# Fitting a nanobody to a Por secretion system sorting domain

The surface this nanobody covers is mostly beta strand, bordered by loops, with hydrophobic side chains lying among several arginines. It belongs to the Por secretion system C-terminal sorting domain-containing protein of Neolewinella agarilytica.

Target: MVNINFTAEASGEAVLSLTDMMGRTISQRSLQVTEGLQTQTVDLSNTASGAYLLRVNVDGRQMVKRIVRQ

Starting nanobody: QVQLQESGGGTVQPGGSLKLSCSAAPERTFGIEVMGWFRQAPGQEREFVAGIDLREGETYYADSVKGRFTISRDNAMNAVYLQMNSVKAEDTAVYYCAAVDVSRVSNNSDLYAYWGQGTQVTVSS

A model of the two together, with the target as the first chain:
């Protein structure tokens, strides 16, 4: 499990999509968030060691986080 | 605004070698933490070729090129390279450099936010 932080610009549905470097979706989940700092966990237990990308979409606005599985 | 420029494309014989270069211009490249190469042959979807994590230097390859292509970087030059060895006819494609920007929130849903214009690689005997 890896903790990630992001700031939601507004309350709404957040879609978290874990991908490999190729852009293939490994996992995806949705949750409701409130405006402000958010801390969420991402499960990397079924992935090889290395770097991954997390797409965080909140109400049509996207950010990308780099996540490392040791 | 990050602009990516590819170079080094051309015609190469099967079994030969070619090196592609991609530079990010200009000065401001903060937030770019991953760069990669994609390719698209006529009538095909664009496919991932290779990627590099610019923070740790870890490299990633599509199965179809593993062992033949090598991605590398020059962080001082804000550049990445794709060394193509033992090329095959199926490697014929337009090759695109792309980059992931982790510093901004955008309306763009694409994982790779920046793309070059592409450079043609033709493998022919």
């Amino acid at each position: 499990m890896v903790n990630i932080n992001f700031t939601a610009e507004a309350s709404g549905e957040a879609v978290l999509s874990l991908t490999d470097m190729m852009g293939r979706t490994i996992s995806q989940r949705s949750l409701q968030v409130t405006e402000g700092l958010q801390t969420q966990t991402v499960d990397l237990s079924n992935t090889a060691s290395g770097a991954y990308l997390l797409r965080v979409n909140v109400d049509g606005r996207q950010m990308v986080k780099r996540i490392v599985r040791q | 605004q990050v602009q990516l420029q590819e170079s080094g494309g051309g015609t190469v014989q099967p079994g030969g070698s070619l090196k592609l270069s991609c530079s990010a211009a200009p000065e401001r490249t903060f937030g770019i933490e991953v760069m990669g190469w994609f390719r698209q042959a006529p009538g095909q979807e664009r496919e991932f070729v290779a990627g590099i994590d610019l923070r740790e230097g870890e490299t990633y390859y599509a199965d179809s090129v593993k062992g033949r292509f090598t991605i590398s970087r020059d962080n001082a030059m804000n550049a990445v390279y794709l060394q193509m060895n033992s090329v095959k006819a199926e490697d014929t494609a337009v090759y695109y450099c792309a980059a992931v920007d982790v510093s901004r929130v955008s309306n763009n849903s694409d994982l790779y936010a920046y793309w070059g214009q592409g450079t043609q690689v033709t493998v022919s005997s």

Every structure and outcome here comes from computation, with no affinity measured. Numbering is sequential along each chain rather than by an antibody scheme, and all mutations are in the binder.

## CDR3 and the target's strands

Trial 1. We need a binder at least as good as the starting design. Does R104I clear that bar?

Prediction: Yes, it surpasses it and is carried forward. Arginine and isoleucine alike only graze target Q62 and M63, so the contacts do not explain the gain. Shedding a positive charge near an arginine-rich surface may help.

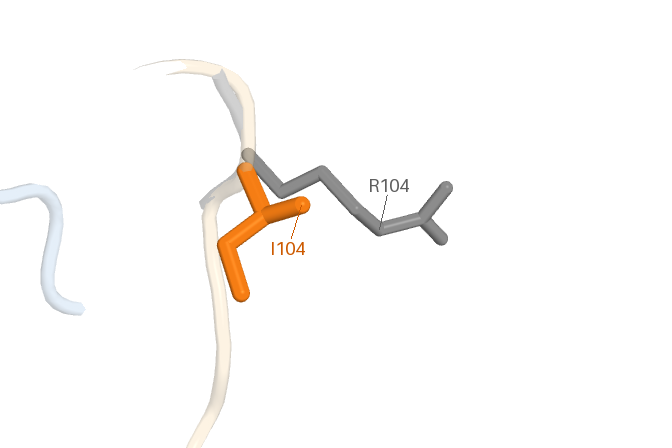
R104I, with no target residue near enough to draw; close-ups show old side chains in gray, new ones in orange and target residues in blue. Here and below, any dashes link polar atoms that lie close in one sampled model; some don't hold up in repeat predictions, and the text doesn't count them.

Trial 2. Does V105N improve binding, or is it a liability?

Prediction: It's a liability. Valine rests against target R61 and M63. Asparagine trades that packing for a hydrogen bond to target E9 and a backbone hydrogen bond to R61, apparently a poor exchange, so valine stays.

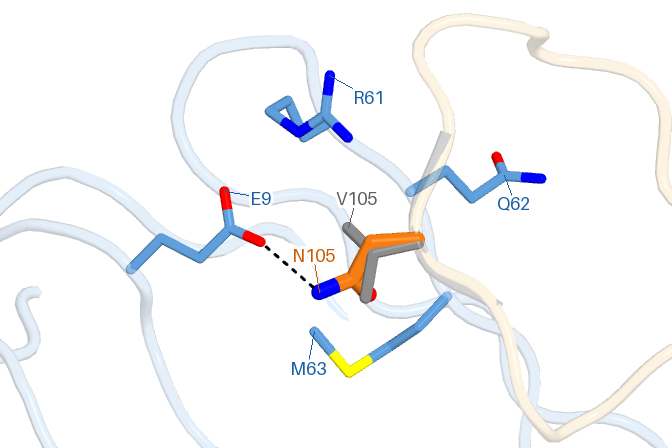
V105N beside target E9, R61, Q62 and M63.

Trial 3. What does V100W do to target engagement?

Prediction: Probably far weaker engagement. Valine sits against target L53 and V64, whereas the tryptophan variant cannot be placed reliably. The large ring likely lacks room.

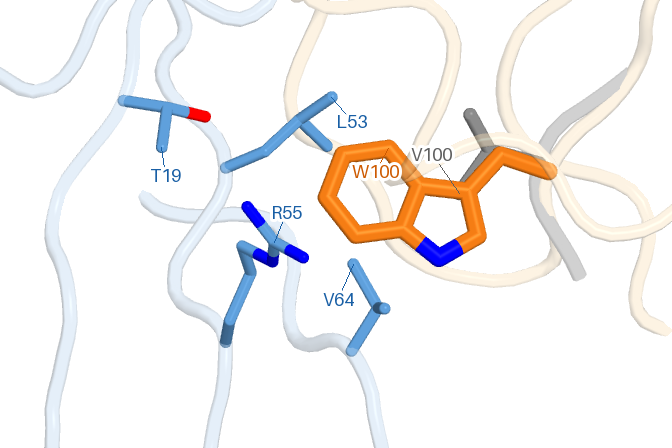
V100W laid onto the earlier pose, with target T19, L53, R55 and V64.

## CDR2 and target R66

Trial 4. Is D53Y+E56D an improvement or a regression over the best design so far?

Prediction: A regression. Binder D53 lies against target R66 and forms a salt bridge with it, while binder E56 hardly reaches it. The variant has no dependable pose. Losing the bridge is a plausible cause, though the two mutations are not separated.

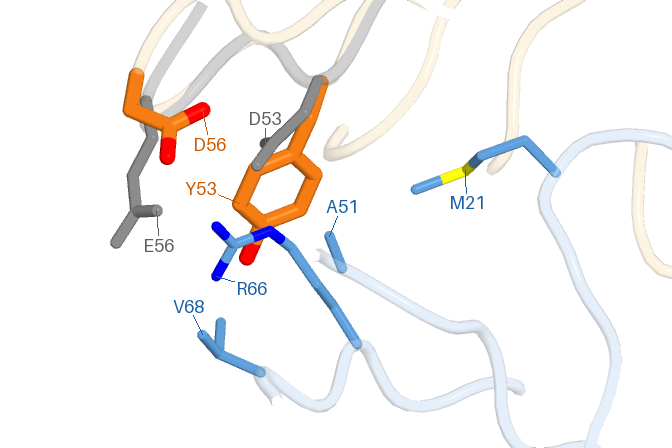
D53Y+E56D laid onto the earlier pose, with target M21, A51, R66 and V68.

Trial 5. Does D53G at least match the best design so far?

Prediction: No, it falls far short. Glycine has neither the charge nor the side chain to engage target R66, and the binding pose becomes uncertain. This single mutation points to the aspartate as an anchor.

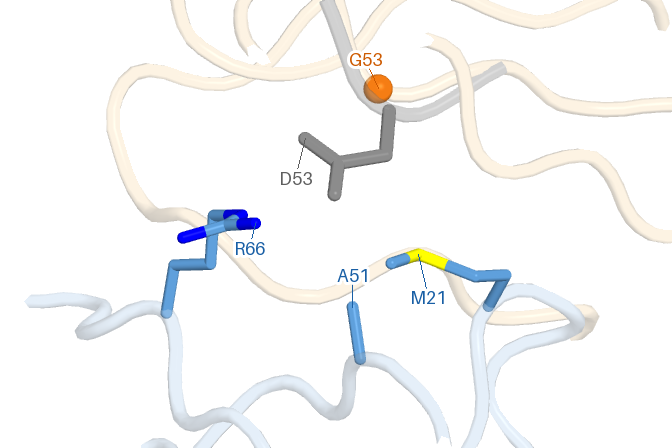
D53G laid onto the earlier pose, with target M21, A51 and R66.

## Around target L53 and V64

Trial 6. Does L111A in CDR3 help binding or hurt it?

Prediction: Neither; it's neutral, and leucine stays. Alanine retains leucine's packing against target L53 and R55 but loses V64. Meanwhile, a backbone hydrogen bond to target Q62 passes from binder S109 to N108, suggesting that the loop adjusts.

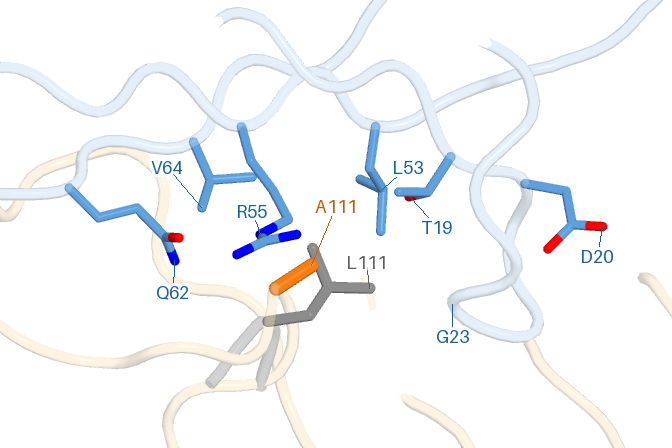
L111A with nearby target residues, including L53, R55, Q62 and V64.

Trial 7. What follows for engagement from V102F, also in CDR3?

Prediction: Probably much weaker engagement. Valine nestles against target V64, but with phenylalanine no trustworthy pose emerges. As at binder position 100, an aromatic ring seems too bulky.

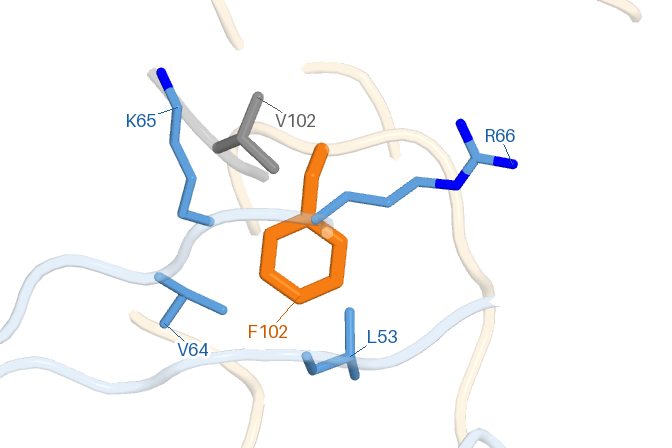
V102F beside target L53, V64, K65 and R66.

Trial 8. Is V34F+I104L a step forward or back?

Prediction: A step back. In CDR1, valine touches target M21, and phenylalanine adds A51, L53 and R66. In CDR3, leucine remains as peripheral as isoleucine, while binder V105 gains a backbone hydrogen bond to target R61. The added contacts do not explain the loss, and neither mutation can be blamed alone.

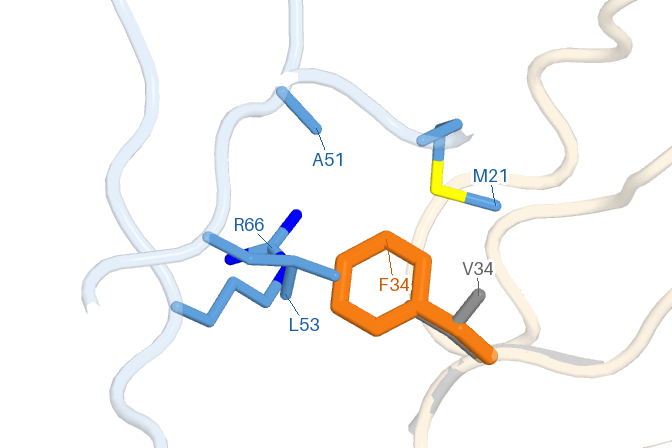
V34F among target M21, A51, L53 and R66.

## The edges of CDR2 and CDR3

Trial 9. Does E56G+N108S clear the bar set by the best design so far?

Prediction: Yes, it surpasses it, and both mutations join R104I. Before and after, binder position 56 only brushes target R66, and position 108 target Q62. Binder D53 gains packing against target A51, while binder S109 loses its backbone hydrogen bond to target Q62. Glycine may let CDR2 settle, but the credit belongs to the pair.

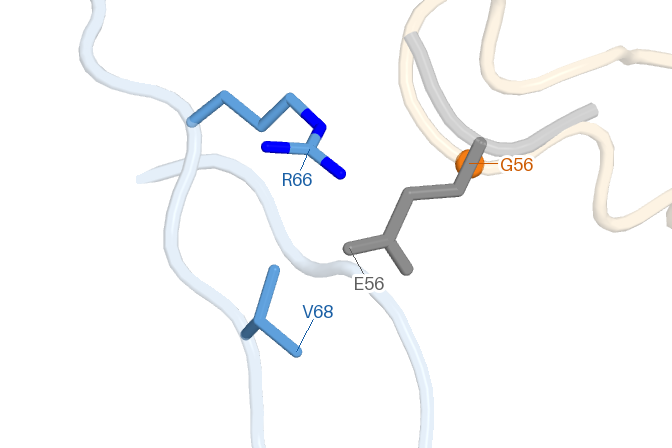
E56G beside target R66 and V68.

Trial 10. Does V102L+S103G improve binding, or is it a liability?

Prediction: It's a serious liability. Binder V102 meets target V64, binder S103 has no lasting contact, and the variant cannot be positioned with confidence. Leucine may crowd the site, glycine may loosen CDR3, or both.

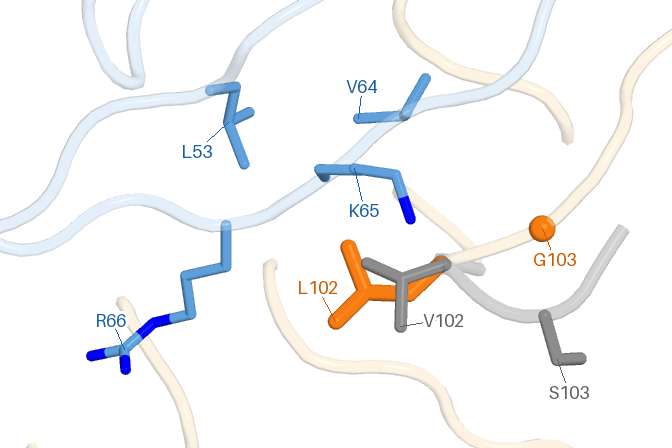
V102L+S103G with target L53, V64, K65 and R66.

Trial 11. How does V105T+S109E affect engagement?

Prediction: Probably no change, and the pair is not kept. Threonine holds valine's contact with target R61 but not M63. Serine's backbone hydrogen bond to target R55 disappears, and glutamate only skims R55 and Q62, forming no salt bridge.

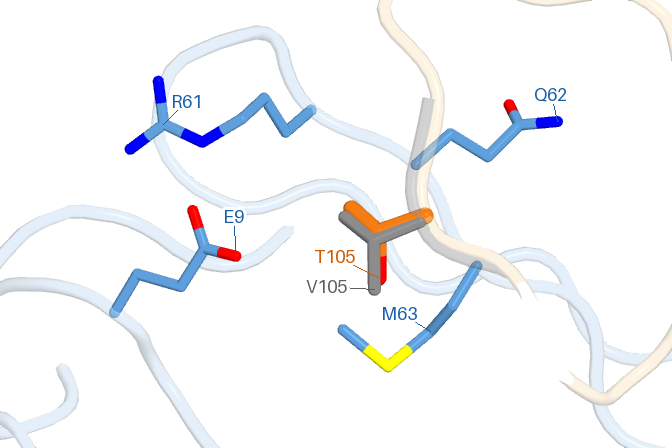
V105T with target E9, R61, Q62 and M63.

Trial 12. Is I104G an improvement or a regression?

Prediction: A large regression. Both residues merely graze target Q62 and M63, and glycine also grazes V64, so contacts offer no explanation. Perhaps branched isoleucine restrains CDR3 in a useful shape that flexible glycine cannot hold.

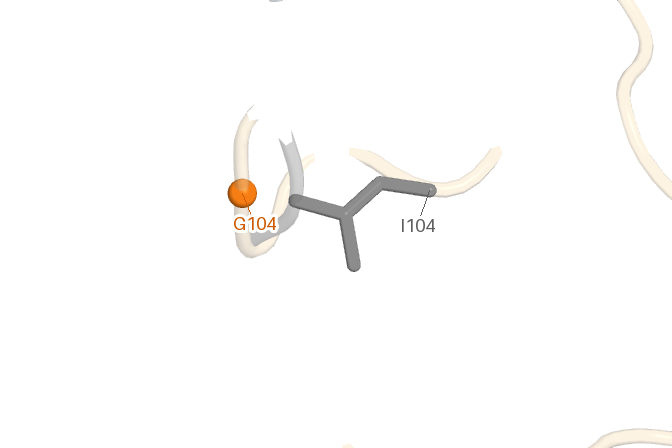
I104G, with no target residue close enough to draw.

Trial 13. Is V105T alone at least as good as the best design so far?

Prediction: Yes, it matches it, though valine stays. Both lie against target R61 and M63. Threonine shares valine's branched shape and asparagine does not, so shape appears to matter more than polarity here.

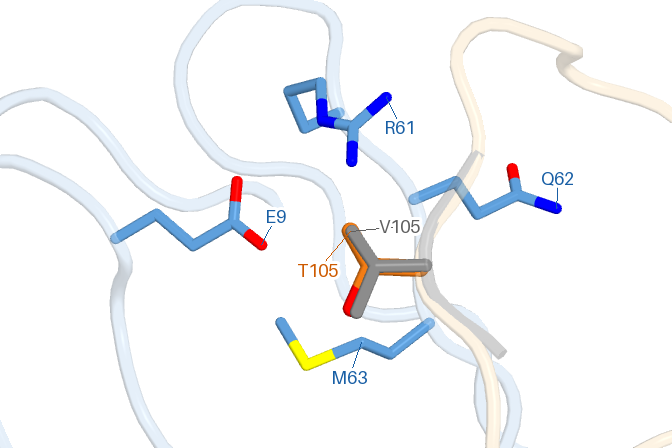
V105T near target E9, R61, Q62 and M63.

## CDR2 near target A51 and M21

Trial 14. Does E58W help binding or hurt it?

Prediction: It helps, and is carried forward. Glutamate makes only glancing contact with target S49, G50 and A51, whereas tryptophan lies across G50 and A51. Such small residues probably leave an open surface that a broad ring can cover.

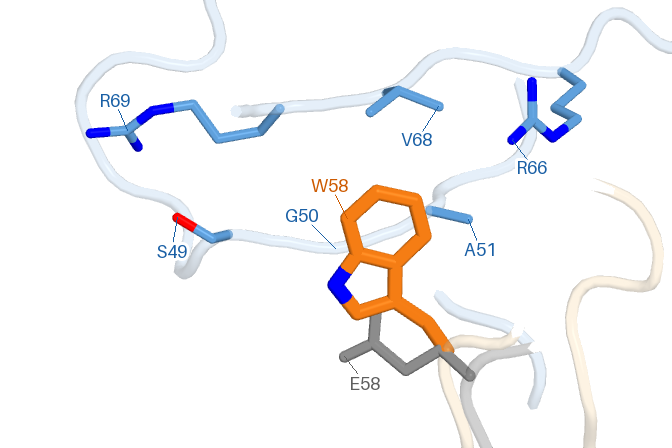
E58W with nearby target residues, including S49, G50, A51 and V68.

Trial 15. What does G51M mean for engagement?

Prediction: Probably weaker engagement, so glycine stays. Methionine presses against target M21, which glycine scarcely reaches. That added contact does not account for the loss; the side chain may strain the binder's own structure.

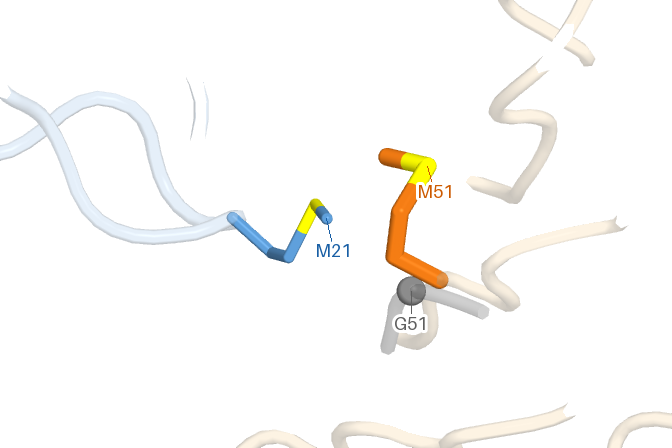
G51M beside target M21.

Trial 16. Is Y60R an improvement or a regression?

Prediction: An improvement, and it is kept. Arginine preserves tyrosine's packing against target M21 and replaces a hydrogen bond to the backbone of target A51 with a salt bridge to target D20. That attraction seems to outweigh the nearby positive charge of target R24.

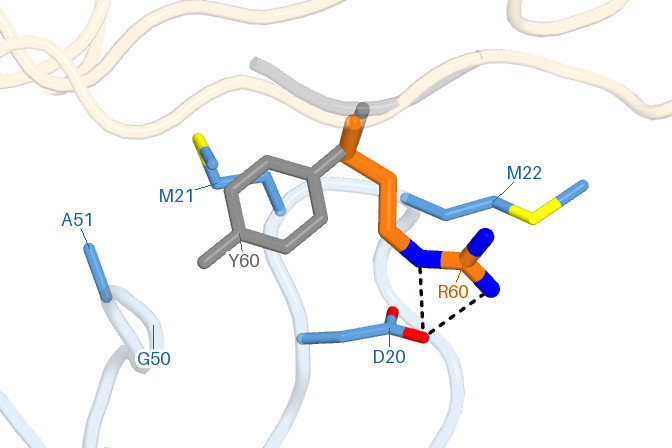
Y60R with target D20, M21, M22, G50 and A51.

## The whole interface

The best design overall carries R104I+E56G+N108S+E58W+Y60R. It is predicted to be far better than the start, and its interface is modelled with confidence.

Final nanobody: QVQLQESGGGTVQPGGSLKLSCSAAPERTFGIEVMGWFRQAPGQEREFVAGIDLRGGWTRYADSVKGRFTISRDNAMNAVYLQMNSVKAEDTAVYYCAAVDVSIVSNSSDLYAYWGQGTQVTVSS

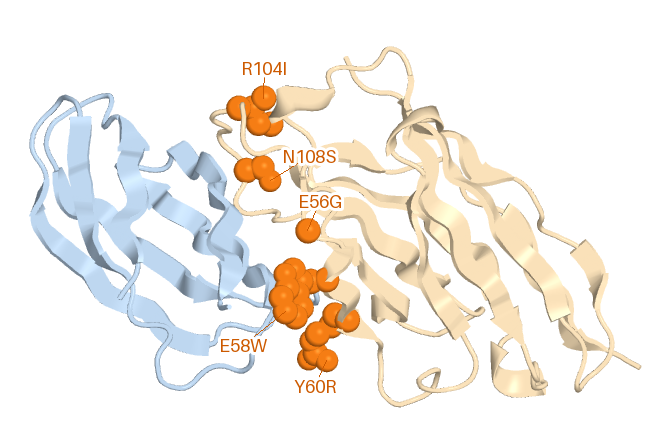
The final complex, with the target pale blue, the binder pale orange and side chains that differ from the start as orange spheres.

What does this target want from a binder? In CDR3, the predictions favor compact valines at 100 and 102 against the target's L53 and V64 patch, valine or threonine at 105 against target R61 and M63, and isoleucine at 104 despite its scant contact. Backbone hydrogen bonds tie this loop to target Q62, and binder position 111 tolerates a smaller side chain.

In CDR2, they favor aspartate at 53 for target R66, a broad aromatic ring at 58 over target G50 and A51, and arginine at 60 for target D20 and M21. Binder G56 and S108 are favored as a pair.

They argue against aromatic bulk at binder positions 100 and 102, glycine at 53 or 104, asparagine at 105 and methionine at 51. Extra contact alone is a poor guide: a larger side chain seems to pay only where there is room for it.